The starting design was a helical minibinder of 73 residues, set against the strands and adjoining loops of an Ig-like domain-containing protein from Escherichia coli.

Target sequence: DVTFIADVSTAQIASLEVTQDNAVADGSTANTLQVKVTDANGNALAGQTVSVLADNGATVAPTVTTGPDGTVELSVTSQTAGVSAVTASINNSSQSQNVTFIADVRT

Starting binder sequence: SEYQKLFIRLMVRNYKKNGDAKKFREYAKGFLENFEKNNGKGKAFRKLVKAFIKIAKKAGLPKKLIDFIRSFL

A model of the two together, with the target as the first chain:
């Protein structure tokens, strides 16, 4: 019985992709991204906690945990129009992507 | 490592721009606890916390936030 076990000590951010962009900066409508975590050999890693940060006034959960396929969705909201960089980090690995929030021009 | 210090600098930069101590504490806690979960609470963890303190002090963050970070030692 031989099972290859993913090496969580080498967990890295394999990808950070924007899945929804151009949300209104109303503090409620979300832009979304997908994070994928793999070990050094490319095996997807479930249950991995990823540290997350957004700039330019945007809000994102401080940590998220990968699901069975090694991925997890980030939901980002903001009341500040403009570009916010979203950074995901685990161990000695990180990636950043920009999302755009559109000014809420309704009065 | 270089990426860990980068993440710390981004947390500090966000605080300096928005002044939101609650958000800073939430992100700092998450970052340090994530490292602890993956690597334990040994020498590397203590080194990371000390580096965080040094960066935050250099940036002029309030003593209350420095003490929060230090509480993880």
């Amino acid at each position: 019985d031989v099972t290859f076990i993913a090496d969580v000590s080498t967990a890295q951010i394999a990808s950070l992709e924007v899945t929804q962009d151009n949300a209104v900066a109303d503090g409620s409508t979300a832009n979304t991204l997908q994070v994928k975590v793999t070990d050094a050999n490319g095996n997807a890693l479930a249950g991995q906690t990823v540290s997350v940060l957004a700039d330019n006034g945007a809000t994102v959960a401080p940590t998220v945990t990968t699901g069975p396929d090694g991925t997890v969705e980030l939901s980002v909201t903001s009341q500040t129009a403009g570009v916010s960089a979203v950074t995901a980090s685990i161990n000695n690995s990180s990636q950043s992507q920009n999302v755009t929030f559109i000014a809420d021009v309704r009065t | 490592s270089e990426y860990q210090k980068l993440f710390i600098r981004l947390m500090v930069r966000n605080y300096k721009k928005n002044g939101d101590a609650k958000k800073f504490r939430e992100y700092a806690k998450g970052f340090l606890e994530n490292f602890e979960k993956n690597n334990g609470k040994g020498k590397a963890f203590r080194k990371l916390v000390k580096a965080f303190i040094k960066i935050a002090k250099k940036a002029g963050l309030p003593k209350k936030l420095i003490d929060f970070i230090r509480s993880f030692l």

All complexes were modeled, and the binding outcomes drawn from them are predictions, not measurements.

On binder helix 1, F7 lay across target S51, V52, L53, T87 and S89, with binder L10 and M11 alongside. Binder S1, Y3 and Q4 gathered around target N92, and binder N14 hydrogen-bonded to the backbone of target A54. On helix 2, Y27 covered target V52, L53, V60 and P62, while binder K23, N34 and K37 supplied hydrogen bonds. Each trial mutated the best design so far, the incumbent, and was compared with it.

## Trial 1

The first mutation was A to R at position 51, on helix 3, where alanine made no lasting contact with the target. Predicted binding went up, and R51 was carried forward. The arginine also stayed clear of the target. Binder N38 gained contact with target V8, but the contacts offered no direct explanation.

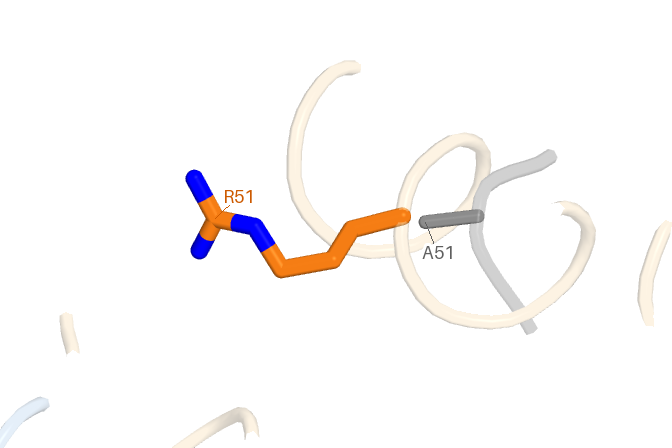
A to R at binder position 51, with the old side chain gray and the new one orange; target residues, blue in close-ups, are too distant to appear here. These views use one predicted model apiece and draw its polar contacts as dashes; some don't hold up in repeat predictions, and the text doesn't count them.

## Trial 2

Y to L at position 3 was paired with F to S at position 7. In the incumbent, Y3 touched target N92, S93 and S94, and F7 spanned the strands around target L53. Binding-wise, the variant was predicted to be severely impaired, and it was discarded. It could not be placed reliably on the target. Losing the central aromatic ring was the likely cause, though neither mutation was tested alone.

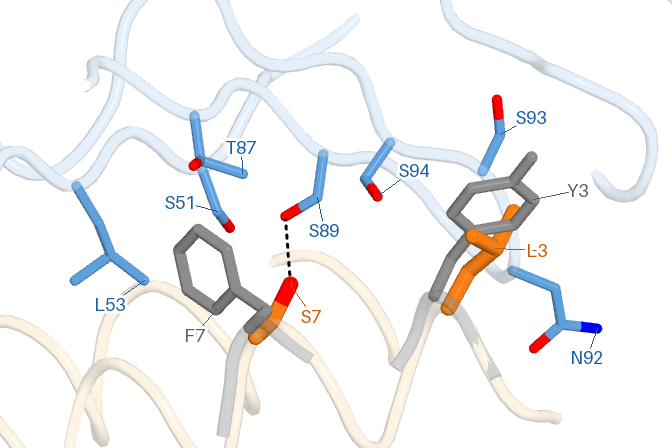
Y to L at position 3 and F to S at position 7, with target S51, L53, T87, S89 and N92.

## Trial 3

K to R at position 17 replaced a helix 1 lysine that had no persistent target partner. Introduced into this binder, it was roughly neutral for predicted binding, and K17 stayed. Arginine found no partner either, consistent with a charge-preserving swap outside the interface.

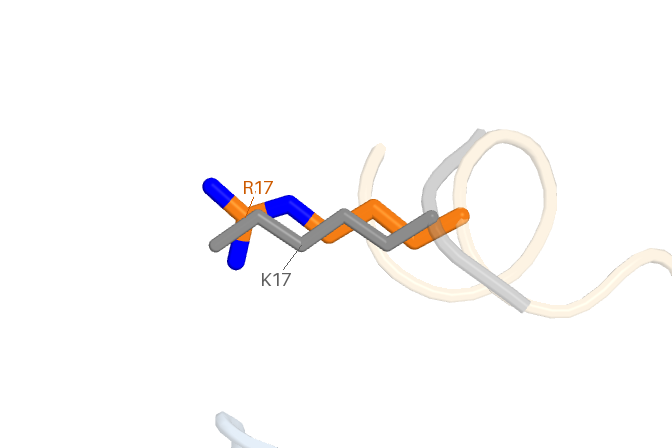
K to R at position 17, with no target residue near enough to draw.

## Trial 4

Y to E at position 3 came with Q to M at position 4. Y3 rested on target N92 to S94, and Q4 hydrogen-bonded to target N92. Against the target, this form was predicted to perform about on a par with the incumbent, which was retained. E3 touched target N92 and hydrogen-bonded to S94, while M4 lay against target N91 and N92. Gains and losses may have canceled.

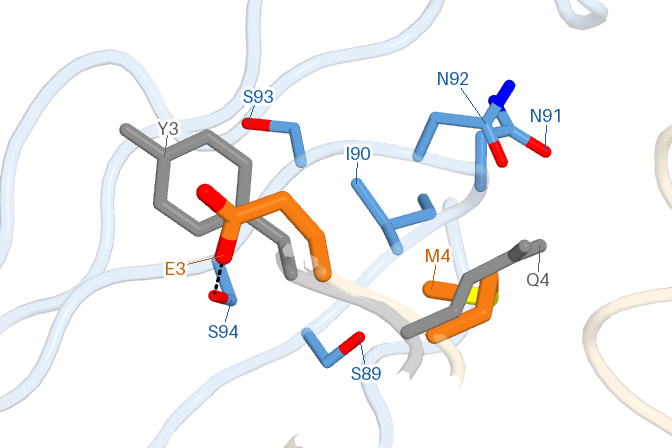
Y to E at position 3 and Q to M at position 4, with target S89 through S94.

## Trial 5

N to W at position 38 altered a helix 2 residue that touched target V8 and hydrogen-bonded to N91. Compared with the incumbent, the variant's modeled binding was judged worse, and it was dropped. W38 reached target V8, A11, Q48 and I90, and binder K23 gained a hydrogen bond to target T59. However, binder Y27 and N39 lost theirs to target V60 and N91, suggesting that the bulky ring shifted the helix.

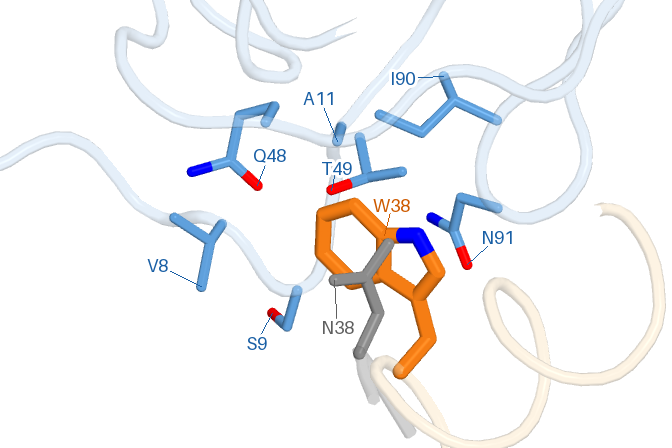
N to W at position 38, with target V8, A11, Q48, I90 and N91.

## Trial 6

This trial combined L to E at position 10, K to Q at position 37 and N to Q at position 39. L10 sat on target L53 and T87, while K37 and N39 hydrogen-bonded to target T49 and N91, respectively. The combination hurt predicted binding and was not kept. Q39 preserved its bond and added one to the backbone of target S9, but Q37 only grazed target T49. E10 left target T87 and placed its negative charge near target D55, so repulsion plausibly contributed.

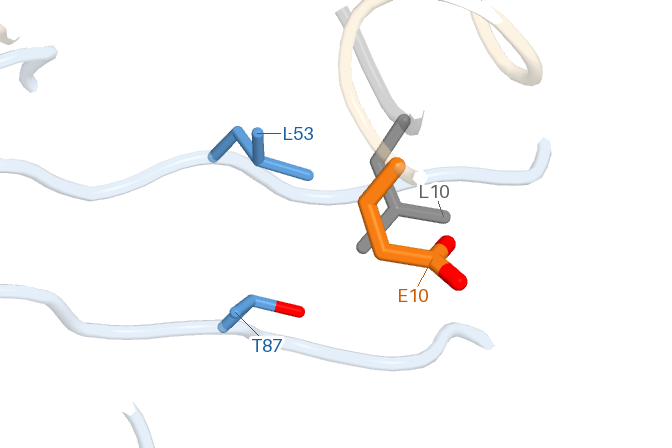
L to E at position 10, with target L53 and T87.

## Trial 7

E to A at position 26 shortened a helix 2 side chain that just brushed target P62. Computed binding went down, and the incumbent stood. A26 brushed the same proline, so the contacts did not explain the decline.

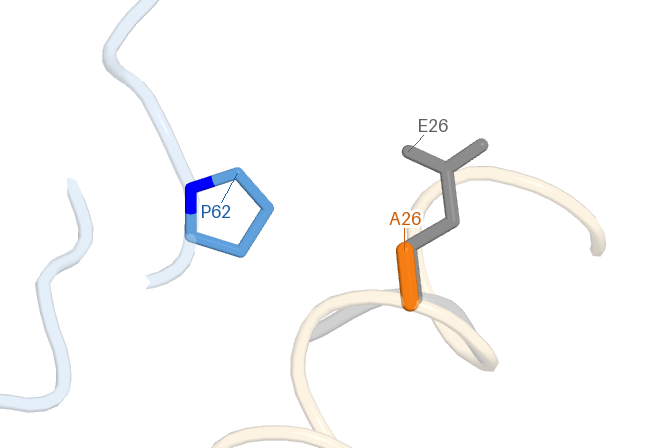
E to A at position 26, with target P62.

## Trial 8

Y to V at position 3 was combined with E to A at position 26. Y3 lay against target N92 to S94, and E26 skimmed target P62. Binding-wise, the variant was predicted to be improved, and both mutations entered the incumbent. V3 kept the tyrosine's partners, A26 settled onto target P62, and the hydrogen bond from binder Y27 moved from the backbone of target V60 to that of A54. Since A26 alone had been unfavorable, valine made the difference in this pairing, perhaps because its compact shape let the helices reseat.

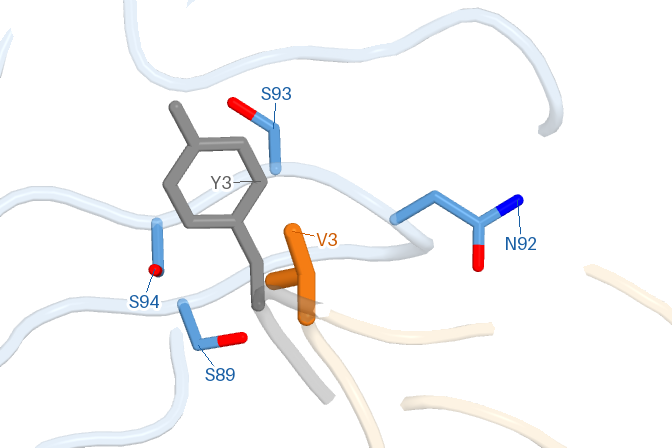
Y to V at position 3, with target S89, N92, S93 and S94.

## Trial 9

Q to N at position 4 accompanied F to L at position 31. Q4 hydrogen-bonded to target N92, and F31 had marginal contact with target S51. Introduced together, they were a setback for predicted binding and were set aside. N4 only skirted target N91 and N92, and L31 remained marginal. The shorter amide may have fallen out of bonding range, or the smaller leucine may have loosened the binder's core.

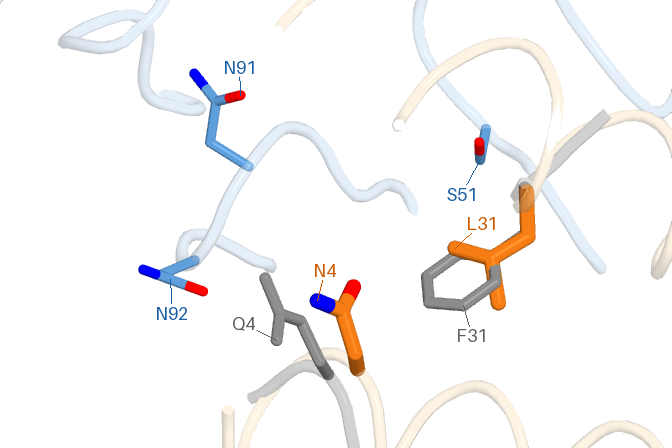
Q to N at position 4 and F to L at position 31, with target S51, N91 and N92.

## Trial 10

K to Y at position 23 replaced a lysine that hydrogen-bonded to the backbone of target A58. Against the target, this form was predicted to perform worse than the incumbent, so K23 remained. Y23 made only glancing contact with target T59. Binder Y27 lost contact with target V52, and its hydrogen bond reverted from target A54 to V60. A flexible amine probably suited this loop's carbonyls better than a rigid ring.

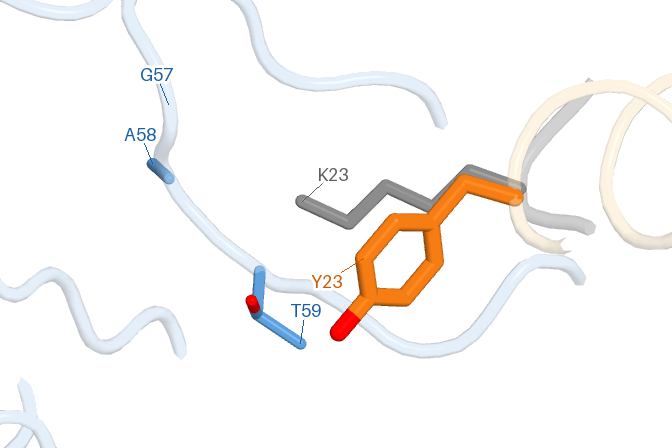
K to Y at position 23, with target G57, A58 and T59.

## Trial 11

Helix 2 received N to V at position 34, N to L at position 38 and N to T at position 39. N34 hydrogen-bonded to target T49 and S51, and the other asparagines to target N91. Set against the incumbent, the variant's modeled binding was judged better, and all three mutations were adopted. V34, L38 and T39 rested on target T49, V8 and I5, respectively, while binder K37 lost its bond to target T49. Nonpolar contact may have outweighed hydrogen bonds that must compete with water, although no single mutation could be credited.

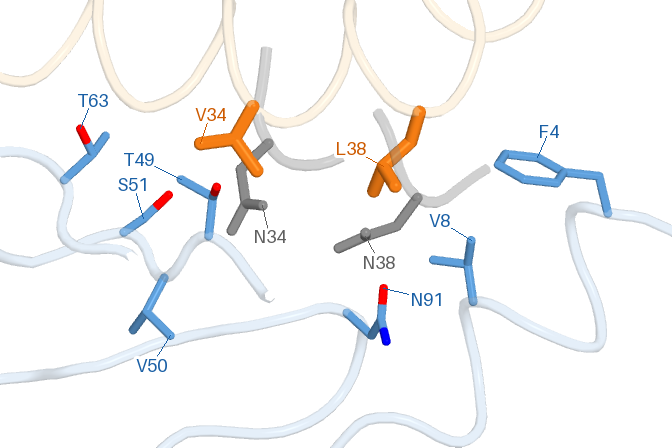
N to V at position 34 and N to L at position 38, with target V8, T49, V50, S51 and N91.

## Trial 12

L to R at position 6 was paired with N to S at position 14. L6 grazed target S94, while N14 hydrogen-bonded to the backbone of target A54 and touched D55. The change hurt predicted binding and was rejected. R6 stayed peripheral, near target S94 and S96, and S14 scarcely reached target A54. Serine was probably too short to keep the bond, though arginine may also have contributed.

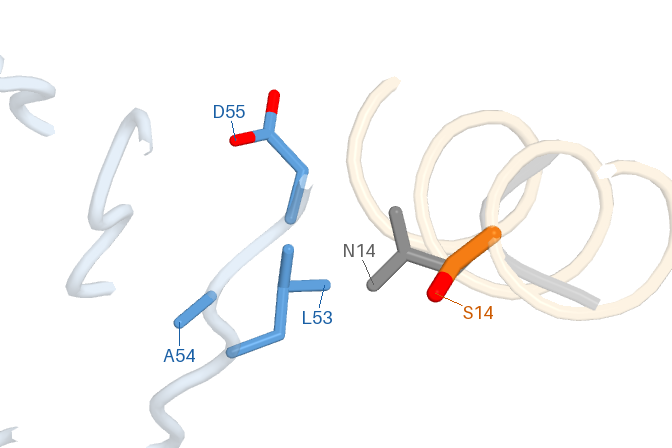
N to S at position 14, with target L53, A54 and D55.

## Trial 13

The mutations were E to R at position 2, K to L at position 23 and T to N at position 39. E2 had no stable target contact, K23 hydrogen-bonded to target G57, A58 and T59, and T39 touched target I5. Predicted binding fell, leaving the incumbent in place. Neither R2 nor L23 engaged the target, and N39 hardly met target N91. Despite added contacts from binder V34 and K37, losing the lysine's hold on the loop was a plausible cause, in line with trial 10.

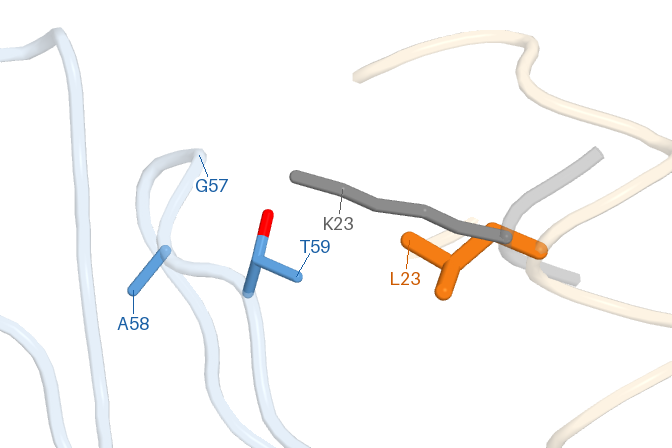
K to L at position 23, with target G57, A58 and T59.

## Trial 14

Y to R at position 27 replaced a tyrosine that covered target V52, L53 and P62 and hydrogen-bonded to the A54 backbone. In computed binding, the variant was greatly impaired, and Y27 was retained. No dependable bound arrangement emerged. A charged, flexible side chain was presumably a poor substitute for a ring on this nonpolar patch.

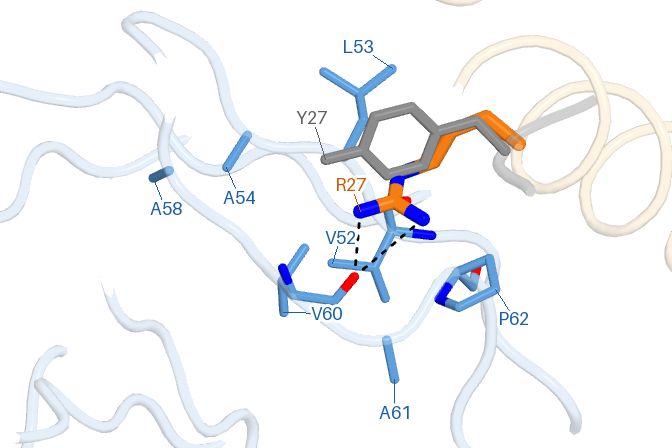
Y to R at position 27, with target V52, L53, A54, V60 and P62.

## Trial 15

T to H at position 39 changed the residue resting on target I5. Introduced into this binder, it was an improvement for predicted binding, and the variant became the incumbent. H39 hydrogen-bonded to target N91, while binder V34 and L38 gained contact with target V50 and I90, respectively. Asparagine and glutamine had also bonded to target N91, so the benefit may have come from combining that bond with neighboring nonpolar contact.

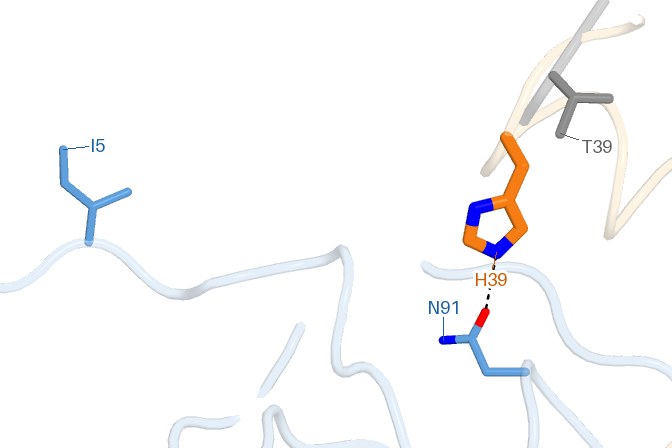
T to H at position 39, with target I5 and N91.

## Trial 16

Q to F at position 4 was combined with L to F at position 10. Q4 now touched target N91 and N92 only lightly, and L10 sat on target L53 and T87. This form was predicted to perform far worse than the incumbent and was discarded. Its position on the target was too uncertain to assign contacts. Crowding by either ring was possible, but their effects were not separated.

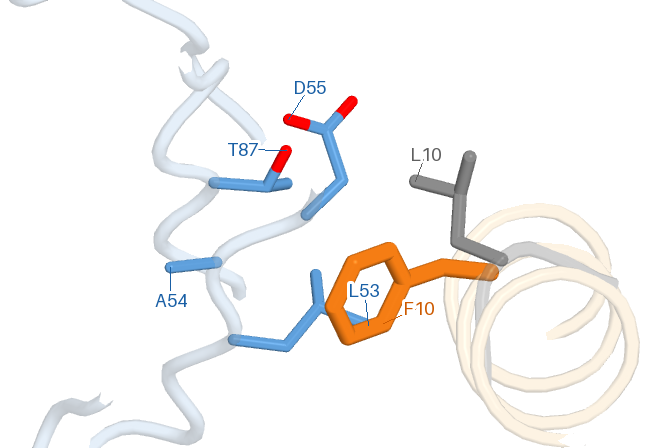
L to F at position 10, overlaid on the earlier design's pose, with target L53, A54, D55 and T87.

## The final design

The best design came from trial 15 and was predicted to bind far better than the start, with a confidently modeled interface. It differed from the start by V3, A26, V34, L38, H39 and R51.

Final binder sequence: SEVQKLFIRLMVRNYKKNGDAKKFRAYAKGFLEVFEKLHGKGKAFRKLVKRFIKIAKKAGLPKKLIDFIRSFL

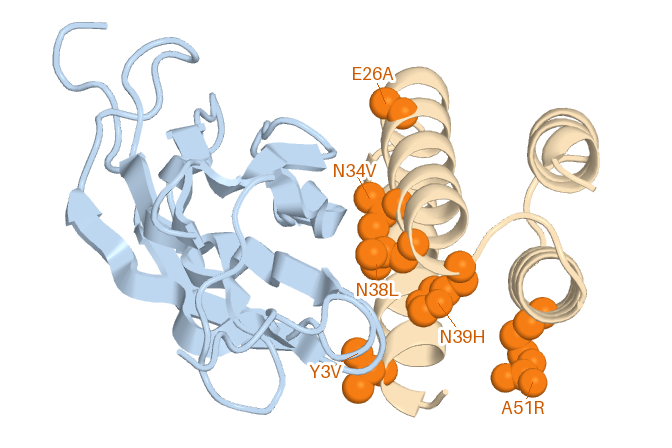
The final complex, with the target pale blue, the binder pale orange and side chains that differ from the start as orange spheres.

## What the predictions favored

The predictions favored aromatic residues at binder positions 7 and 27 over target V52 and L53, with a medium-sized nonpolar residue such as leucine at position 10. Around this center, they favored polar side chains long enough to reach the target backbone: binder N14 to target A54, and binder K23 to the G57 to T59 loop. Compact nonpolar residues did well at binder position 3, alongside A26, and together at positions 34 and 38, with histidine at position 39 bonding to target N91.

The clearest binder substitutions to avoid were arginine at position 27, tyrosine at 23 and tryptophan at 38. Combined mutations also argued, less directly, against serine at 7 or 14, leucine at 23, a negative charge at 10 near target D55, and paired aromatic rings at 4 and 10.